The surface that the binder covered on its target, a nucleotidyltransferase domain-containing protein from Pseudomonadota, fell into three regions. At one end, a helix displayed a tryptophan among small nonpolar and acidic side chains. In the middle lay an aspartate-bearing strand and a short stretch containing serine and threonine. At the other end, a helical face of leucines and alanines ran toward another aspartate.

The target sequence was: MAAISDIDILAAARSALPDLQALVLFGSRAVGTDGPDSDLDLAVLLPKPADPVRLWEAGEAIARQLNVDVDLVDLRTASTVMQFQIITTGRRLFADGAEADRYDAYIMSAMTSLNEARAPLLADIVRDGRVYGG

The starting design, a minibinder of 69 residues, was: MDRRLERLVRHYGRRILPTLVERLVYVVARFRARGEGNPGDAAQDVVEELSYEFMTTVARVAARIAEEQ

Co-folded model of the target and the binder:
């Protein structure tokens, strides 16, 4: 089976989502641990959080065009940990303007805040087996 | 057999737990910082809200799938 090129992925994603602001390939294919049956893991940045039906239809359209199973993630609504993993381990295939860079900065800040919030909880769990201090 | 519904549930199911954990971290962090309210009640509210969000999202997409058939 021929490898799916970045150009083909981008073309399919832009066709399915004309307002695409950024596209990131992540998961096994981005880090080179993929097998022949690996999903194509794609994260998209859109002007606002995507309607779930629209996102589903876009994922199906990309999958049909590329003949591969697609896992399509809306970057704006993913958890902070997932957002951080996507932007730090993924490969950005497309960005339209400065919004993608601003949103990456937002994710970095959100991850810093999460780490600050959870560090005392994790320390208490290790010491006492408790989730809240006291 | 329509595997699209299975994929839909797997997609959102894989994402609900990390979201739940993250929201619960902030419930506990706020309680530790302020000592106000009942963190158990707040955690239950998070579970109920996220369950509703998950159910309505899956239901909307599943209805669209059914309309295509």
């Amino acid at each position: 089976m021929a490898a799916i090129s970045d150009i083909d992925i981008l073309a399919a994603a832009r066709s399915a989502l004309p307002d695409l602001q950024a596209l990131v390939l992540f998961g096994s294919r981005a880090v080179g641990t993929d097998g022949p049956d690996s999903d194509l893991d794609l994260a998209v940045l859109l002007p606002k959080p995507a309607d779930p039906v629209r996102l589903w239809e876009a994922g199906e359209a990309i999958a049909r065009q590329l003949n591969v199973d697609v896992d399509l993630v809306d970057l704006r609504t993913a958890s902070t940990v997932m957002q951080f993993q996507i932007i730090t381990t993924g490969r950005r295939l497309f960005a339209d303007g400065a919004e993608a860079d601003r949103y990456d900065a937002y994710i970095m800040s959100a991850m810093t805040s999460l780490n600050e919030a959870r560090a005392p909880l994790l320390a208490d769990i290790v010491r006492d087996g408790r989730v809240y201090g006291g | 057999m329509d595997r699209r519904l299975e994929r839909l549930v797997r997609h959102y199911g894989r994402r609900i737990l990390p979201t739940l954990v993250e929201r619960l971290v902030y419930v506990v962090a706020r309680f530790r910082a302020r000592g106000e309210g009942n963190p158990g009640d707040a955690a239950q509210d998070v579970v109920e809200e996220l369950s509703y969000e998950f159910m309505t999202t899956v239901a909307r997409v599943a209805a669209r799938i059914a309309e295509e058939q």

Every structure and every effect on binding described here came from computation, not from experiment. The binder's first helix spanned all three regions, while its second helix lay against the patch formed by target P52, V53 and W56. Each mutant was made from the best design so far, called the parent, and compared with it. All substitutions were in the binder.

The first mutant combined R15→M in the first helix with V61→S in the second, and here the substitutions lowered predicted binding. Methionine gave up the arginine's salt bridge to target D71 but rested against target V73 and M82. The small, polar serine only grazed the patch where valine had met target P52, V53 and W56, although binder Y12 gained packing and a hydrogen bond to the backbone of P52. Poorer cover of a nonpolar surface was a plausible cause, but the two substitutions could not be judged separately.

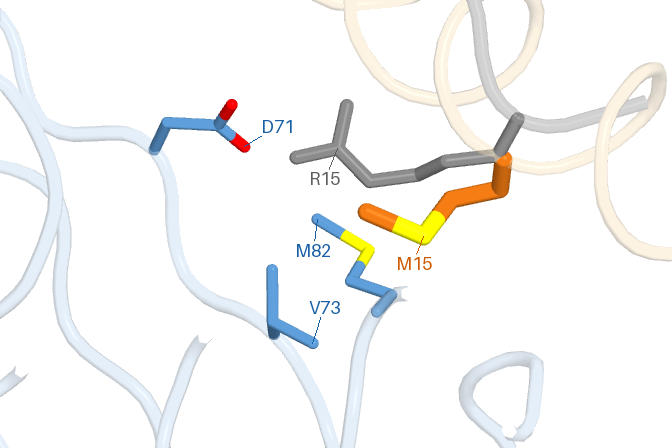
R15→M is shown with the old side chain in gray, the new one in orange, and target D71, V73 and M82 in blue. Throughout, dashed lines are the polar contacts of just the one model drawn; the description keeps to bonds found in a majority of the models.

For R64→K, in the second helix, predicted binding moved in neither direction. Lysine reproduced both of the arginine's contacts, lying against target V53 and pairing with target E57. A long side chain with a positive tip seemed sufficient. Without a gain, however, the parent was retained.

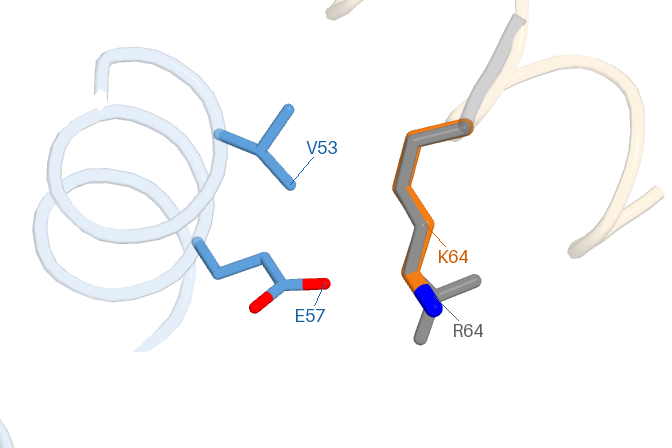
R64→K is shown beside target V53 and E57.

With R32→M, near the end of the first helix, the binder was predicted to hold the target less tightly. Arginine had lain against target L121 and Y132 and formed a salt bridge with target D124. Methionine touched target P120 and L121 but had no charge to offer the aspartate, which suggested that nonpolar contact alone could not replace the arginine.

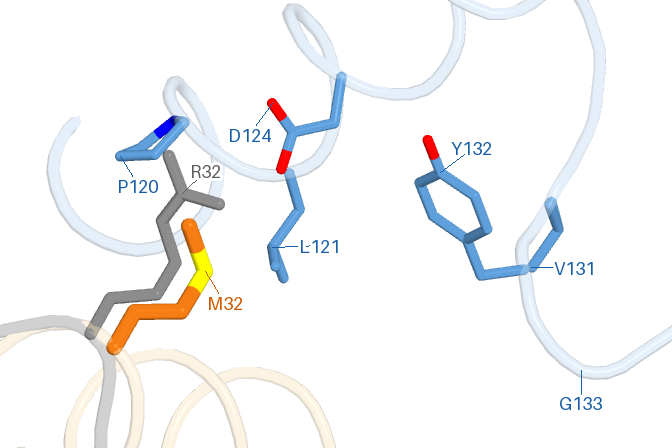
R32→M is shown with target P120, L121, D124 and Y132.

The binder carrying R32→L was a weaker predicted candidate than the parent. The shorter, branched leucine scarcely reached target L121 and lost both D124 and Y132. Far along the helix, binder R7 also lost its packing and salt bridge with target D69. Two nonpolar replacements had now fallen short, pointing to a need for reach and positive charge at position 32.

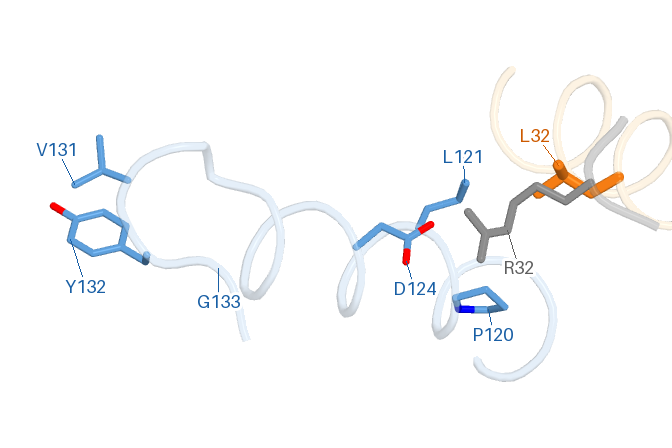
R32→L is shown near target L121, D124 and Y132.

R60→K, in the second helix, was expected to leave affinity intact. Arginine had formed a salt bridge with target D51 and leaned on target V53, whereas lysine merely brushed V53. This ion pair was apparently dispensable, perhaps because charges at a protein surface are often nearly as well served by water as by each other.

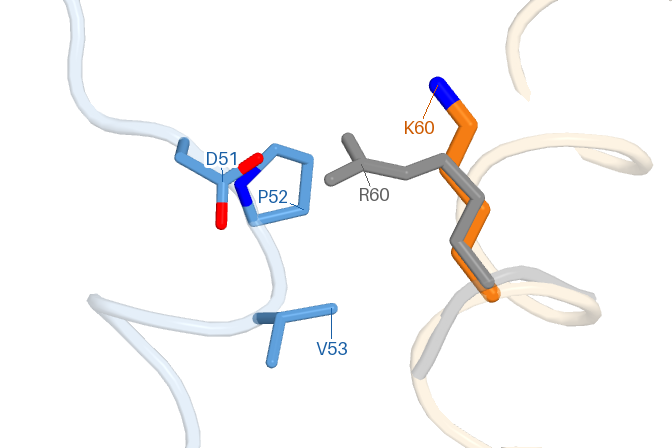
R60→K is shown with target D51, P52 and V53.

Another mutant paired R7→H with F31→I, toward opposite ends of the first helix, and here predicted binding held steady. Histidine stayed against target D69 but lost the salt bridge to it and a hydrogen bond to the backbone of target V70. Isoleucine made no lasting contact where phenylalanine had met target Y132, and binder V25 and V61 lost some packing. A new salt bridge from binder R14 to target D39 may have offset these losses.

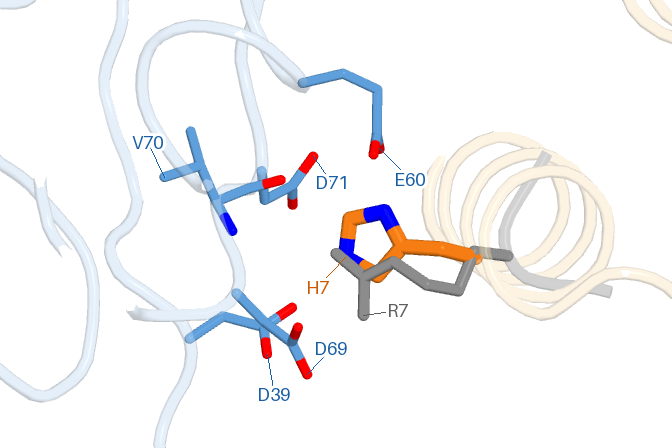
R7→H is shown among target D39, D69, V70 and D71.

For A29→W together with V61→D, the direction of predicted binding was steeply downward. The mutant could not be placed reliably on the target, so only the old contacts offered clues. Alanine in the first helix had sat against target A117, where tryptophan may have been too bulky. Valine in the second had covered target P52, V53 and W56, where burying an aspartate would be costly. Either substitution, or both, could have disrupted the interface.

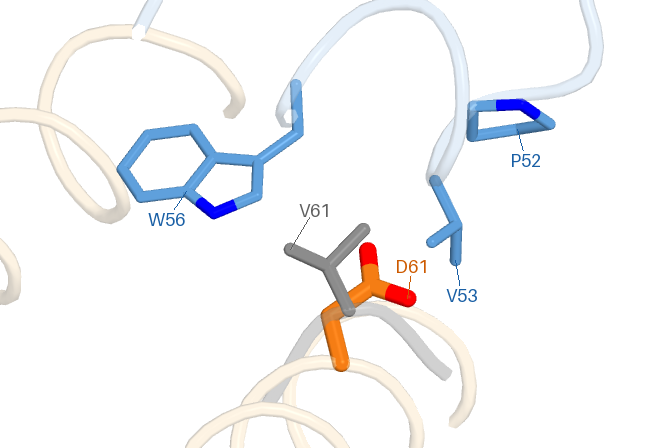
V61→D is shown with target P52, V53 and W56.

With L8→F, early in the first helix, the modelled binder appeared to bind more tightly. Both side chains lay against target W56, but phenylalanine offered a broad aromatic ring that probably suited the indole better. Its neighbours also adjusted: binder R4 left W56 and formed a salt bridge with target E60, Y12 settled against target P52, and H11 exchanged its hydrogen bond to target D71 for packing. Farther away, binder V25 lost touch with target L121. This mutant became the parent.

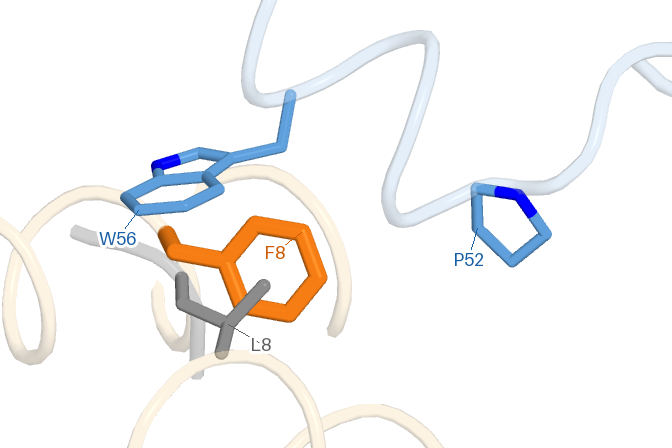
L8→F is shown beside target P52 and W56.

The binder bearing both R4→N and R32→E was predicted to be weaker than this new parent. Each substitution removed a salt bridge from one end of the first helix. Asparagine hardly reached target E60, and glutamate placed a negative charge where arginine had paired with target D124. Binder E22 also lost contacts with target S79 and V81. The result agreed with the earlier losses at position 32, although the share due to position 4 remained unknown.

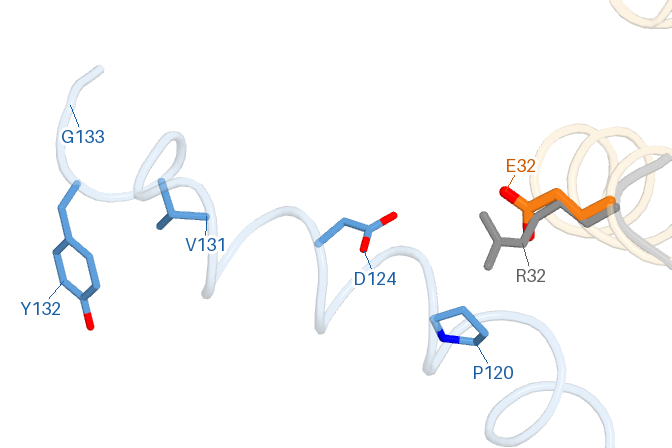
R32→E is shown near target P120, D124 and Y132.

R64→K, now made in the parent containing F8, was expected to preserve affinity. In this background arginine lay across both V53 and W56 of the target and paired with E57. Lysine did the same, consistent with its methylene groups and terminal charge filling the same roles.

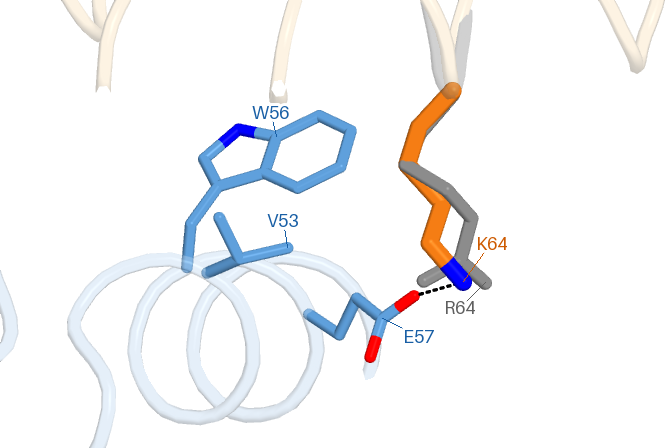
R64→K is shown with target V53, W56 and E57.

P18→G in the first helix was then combined with M55→R in the second, and here the pair raised predicted binding. Glycine, like proline, only skimmed target S79, and neither residue at position 55 made a persistent target contact. Elsewhere, binder H11 regained its hydrogen bond to target D71, while E22 lost contacts with target S79 and V81. These changes did not clearly explain the gain. Removing a mid-helix proline might have relaxed the backbone, and added positive charge might have suited the acidic surface, but neither idea was tested alone. Both substitutions were carried forward, with F8, in the new parent.

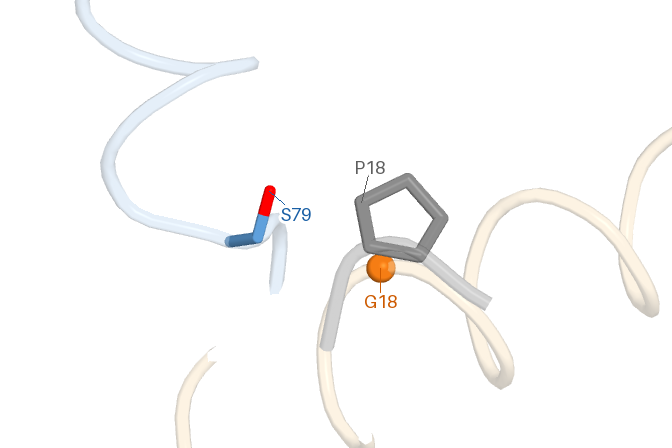
P18→G is shown near target S79.

For N38→G, in the binder's loop, together with R64→K, predicted binding showed no clear shift. Position 38 had no stable contact with the target before or after. Lysine retained target V53 and the salt bridge to E57, and its loss of contact with W56 carried no evident cost in this combination. Neither substitution was kept.

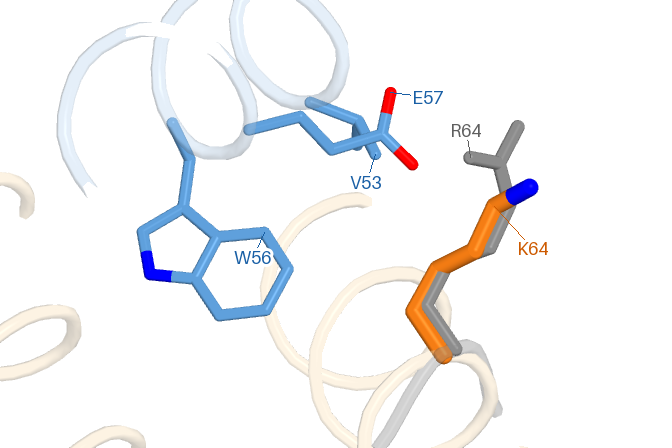
R64→K is shown alongside target V53, W56 and E57.

With V61→K, the binder was predicted to bind less tightly. Valine had rested on target W56, whereas lysine met target V53 and formed a salt bridge with E57. The first helix adjusted too, as binder R7 and H11 came against W56, R4 lost its hold on target E60, and R7 lost packing with target D69. The new ion pair evidently did not repay these changes. This single substitution supported what the serine and aspartate mutants had only suggested, that position 61 preferred a compact nonpolar side chain.

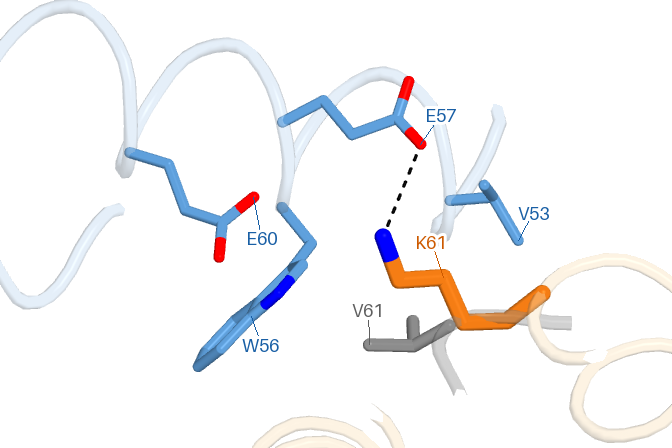
V61→K is shown among target V53, W56, E57 and E60.

The binder with F8→W and R15→E was a weaker computed candidate than the parent. Tryptophan still lay against target W56, although nearby binder R4 and Y12 lost packing with target E60 and P52, respectively. Glutamate lost the arginine's salt bridge to target D71 and its close fit against V73 and M82, leaving only glancing contacts. Repulsion from D71 and crowding by the larger ring were both reasonable explanations, and this mutant could not distinguish them.

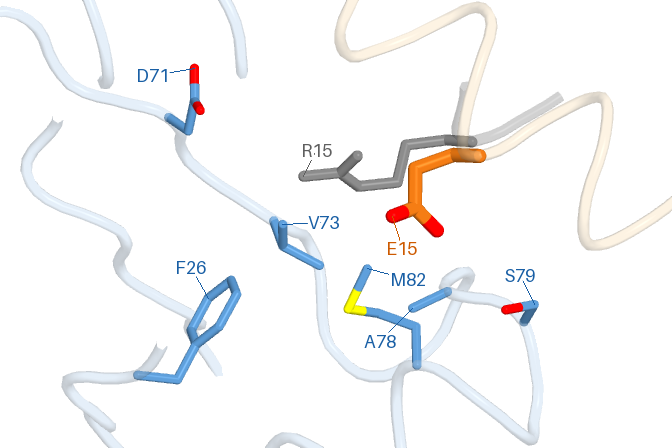
R15→E is shown with target D71, V73, A78, S79 and M82.

F31→H, late in the first helix, was expected to leave affinity unchanged. Phenylalanine had no sustained contact with the target in this parent, and histidine made none either. A more polar ring presumably mattered little at a position outside the interface.

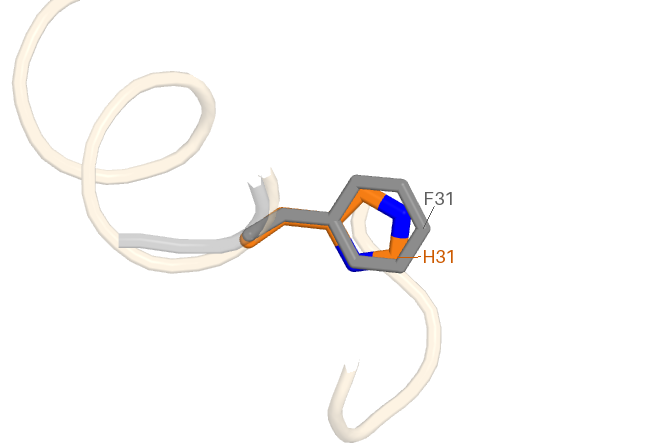
F31→H is shown with no target residue close enough to be drawn.

The next mutant carried Y26→N, also in the first helix, and here the substitution lowered predicted binding. Tyrosine had covered target L114 and A117 and formed a hydrogen bond to the backbone of L114. Asparagine made only slight contact with L114, and binder A29 also came away from A117. Although asparagine can form hydrogen bonds, it seemed to lack the length and nonpolar surface needed along this helix. Renewed contacts from binder E22 to target S79 and V81 did not make up the difference.

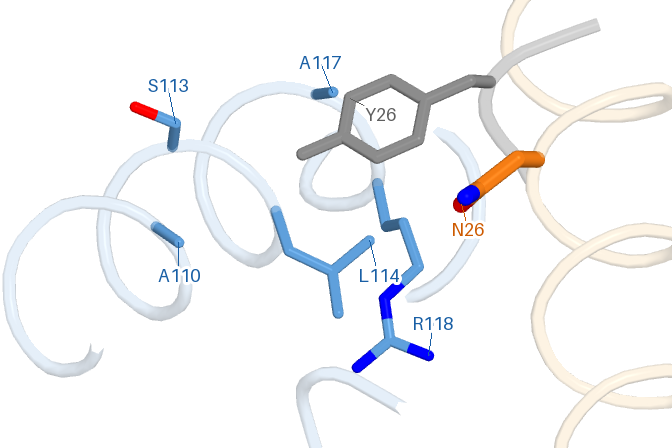
Y26→N is shown beside target S113, L114 and A117.

For R15→K, the predicted trend in binding was flat. Lysine gave up the salt bridge to target D71 and the packing with V73 and M82, and settled against target T77 instead. The arginine's particular contacts therefore seemed replaceable.

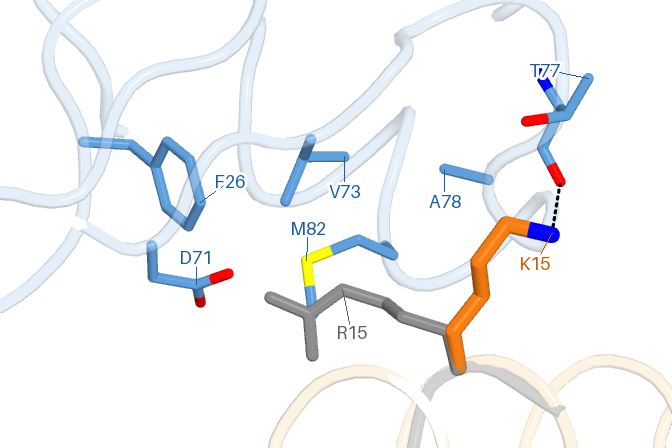
R15→K is shown with target D71, V73, T77 and M82.

With R15→Y, the modelled binder appeared to bind about as tightly as the parent. Tyrosine exchanged the arginine's contacts for packing against target T77 and A78 and hydrogen bonds to the side chain and backbone of T77. Binder R7 meanwhile formed a salt bridge with target D71, while H11 lost a hydrogen bond to target D39. Positive charge was thus apparently unnecessary at position 15 when other contacts were available, a reason not to blame the earlier methionine and glutamate results on the lost salt bridge alone.

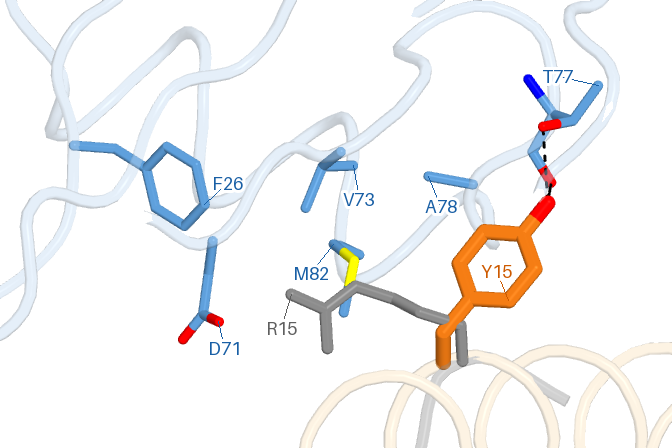
R15→Y is shown among target D71, V73, T77, A78 and M82.

The binder carrying E22→F, midway along the first helix, was predicted to be far weaker than the parent. Glutamate had formed hydrogen bonds with both the backbone and the side chain of target T80. Phenylalanine spread across target S79, T80 and L114 but could replace neither bond. Losses extended along the helix, to the salt bridge from binder R4 to target E60, the hydrogen bond from H11 to target D71, and the packing of V25 against target R118. The glutamate probably served as a polar anchor that positioned the whole helix.

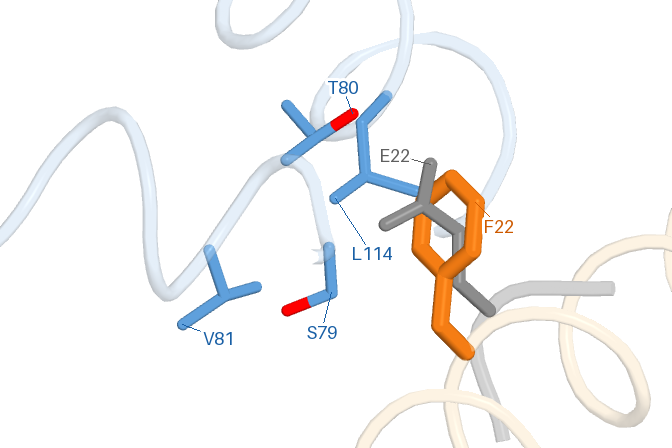
E22→F is shown with target S79, T80, V81 and L114.

The best design overall carried L8→F, P18→G and M55→R. Its predicted binding was far better than that of the starting design, and its interface was modelled with confidence.

Its sequence was: MDRRLERFVRHYGRRILGTLVERLVYVVARFRARGEGNPGDAAQDVVEELSYEFRTTVARVAARIAEEQ

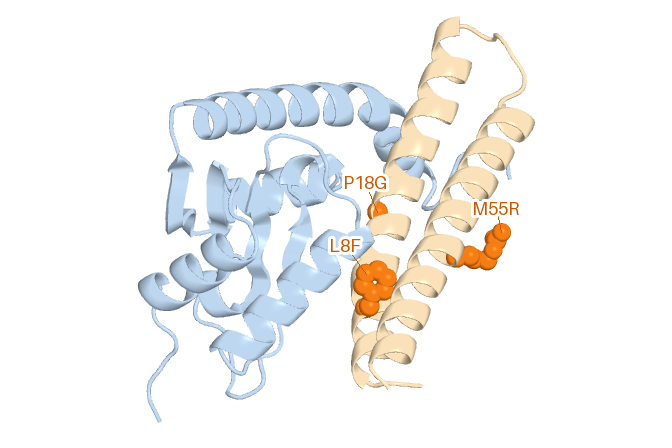
The whole final complex is shown with the target in pale blue, the binder in pale orange, and the side chains that differ from the start as orange spheres.

Taken together, the predictions favored a binder that matched each region of this target with different chemistry. Around target W56, they favored phenylalanine over leucine at binder position 8, together with a compact nonpolar residue, valine, at 61. In the middle, they favored glutamate at binder position 22 as a hydrogen-bond partner for target T80. Along the far helical face, they favored tyrosine at binder position 26 against target L114 and A117, and arginine at 32 reaching target D124. Glycine at 18 and arginine at 55 were favored as a pair, for reasons the contacts left unclear.

The predictions were more tolerant elsewhere in the binder, accepting lysine at 60 and 64, lysine or tyrosine at 15, and histidine at 31. They argued against placing a charge at 61, trading the hydrogen bonds at 22 for a nonpolar ring, shortening the side chain at 26, or removing the positive charge at 32. Asparagine at 4, tryptophan at 8 or 29, and glutamate at 15 were suspect with less certainty, since each appeared only alongside another substitution.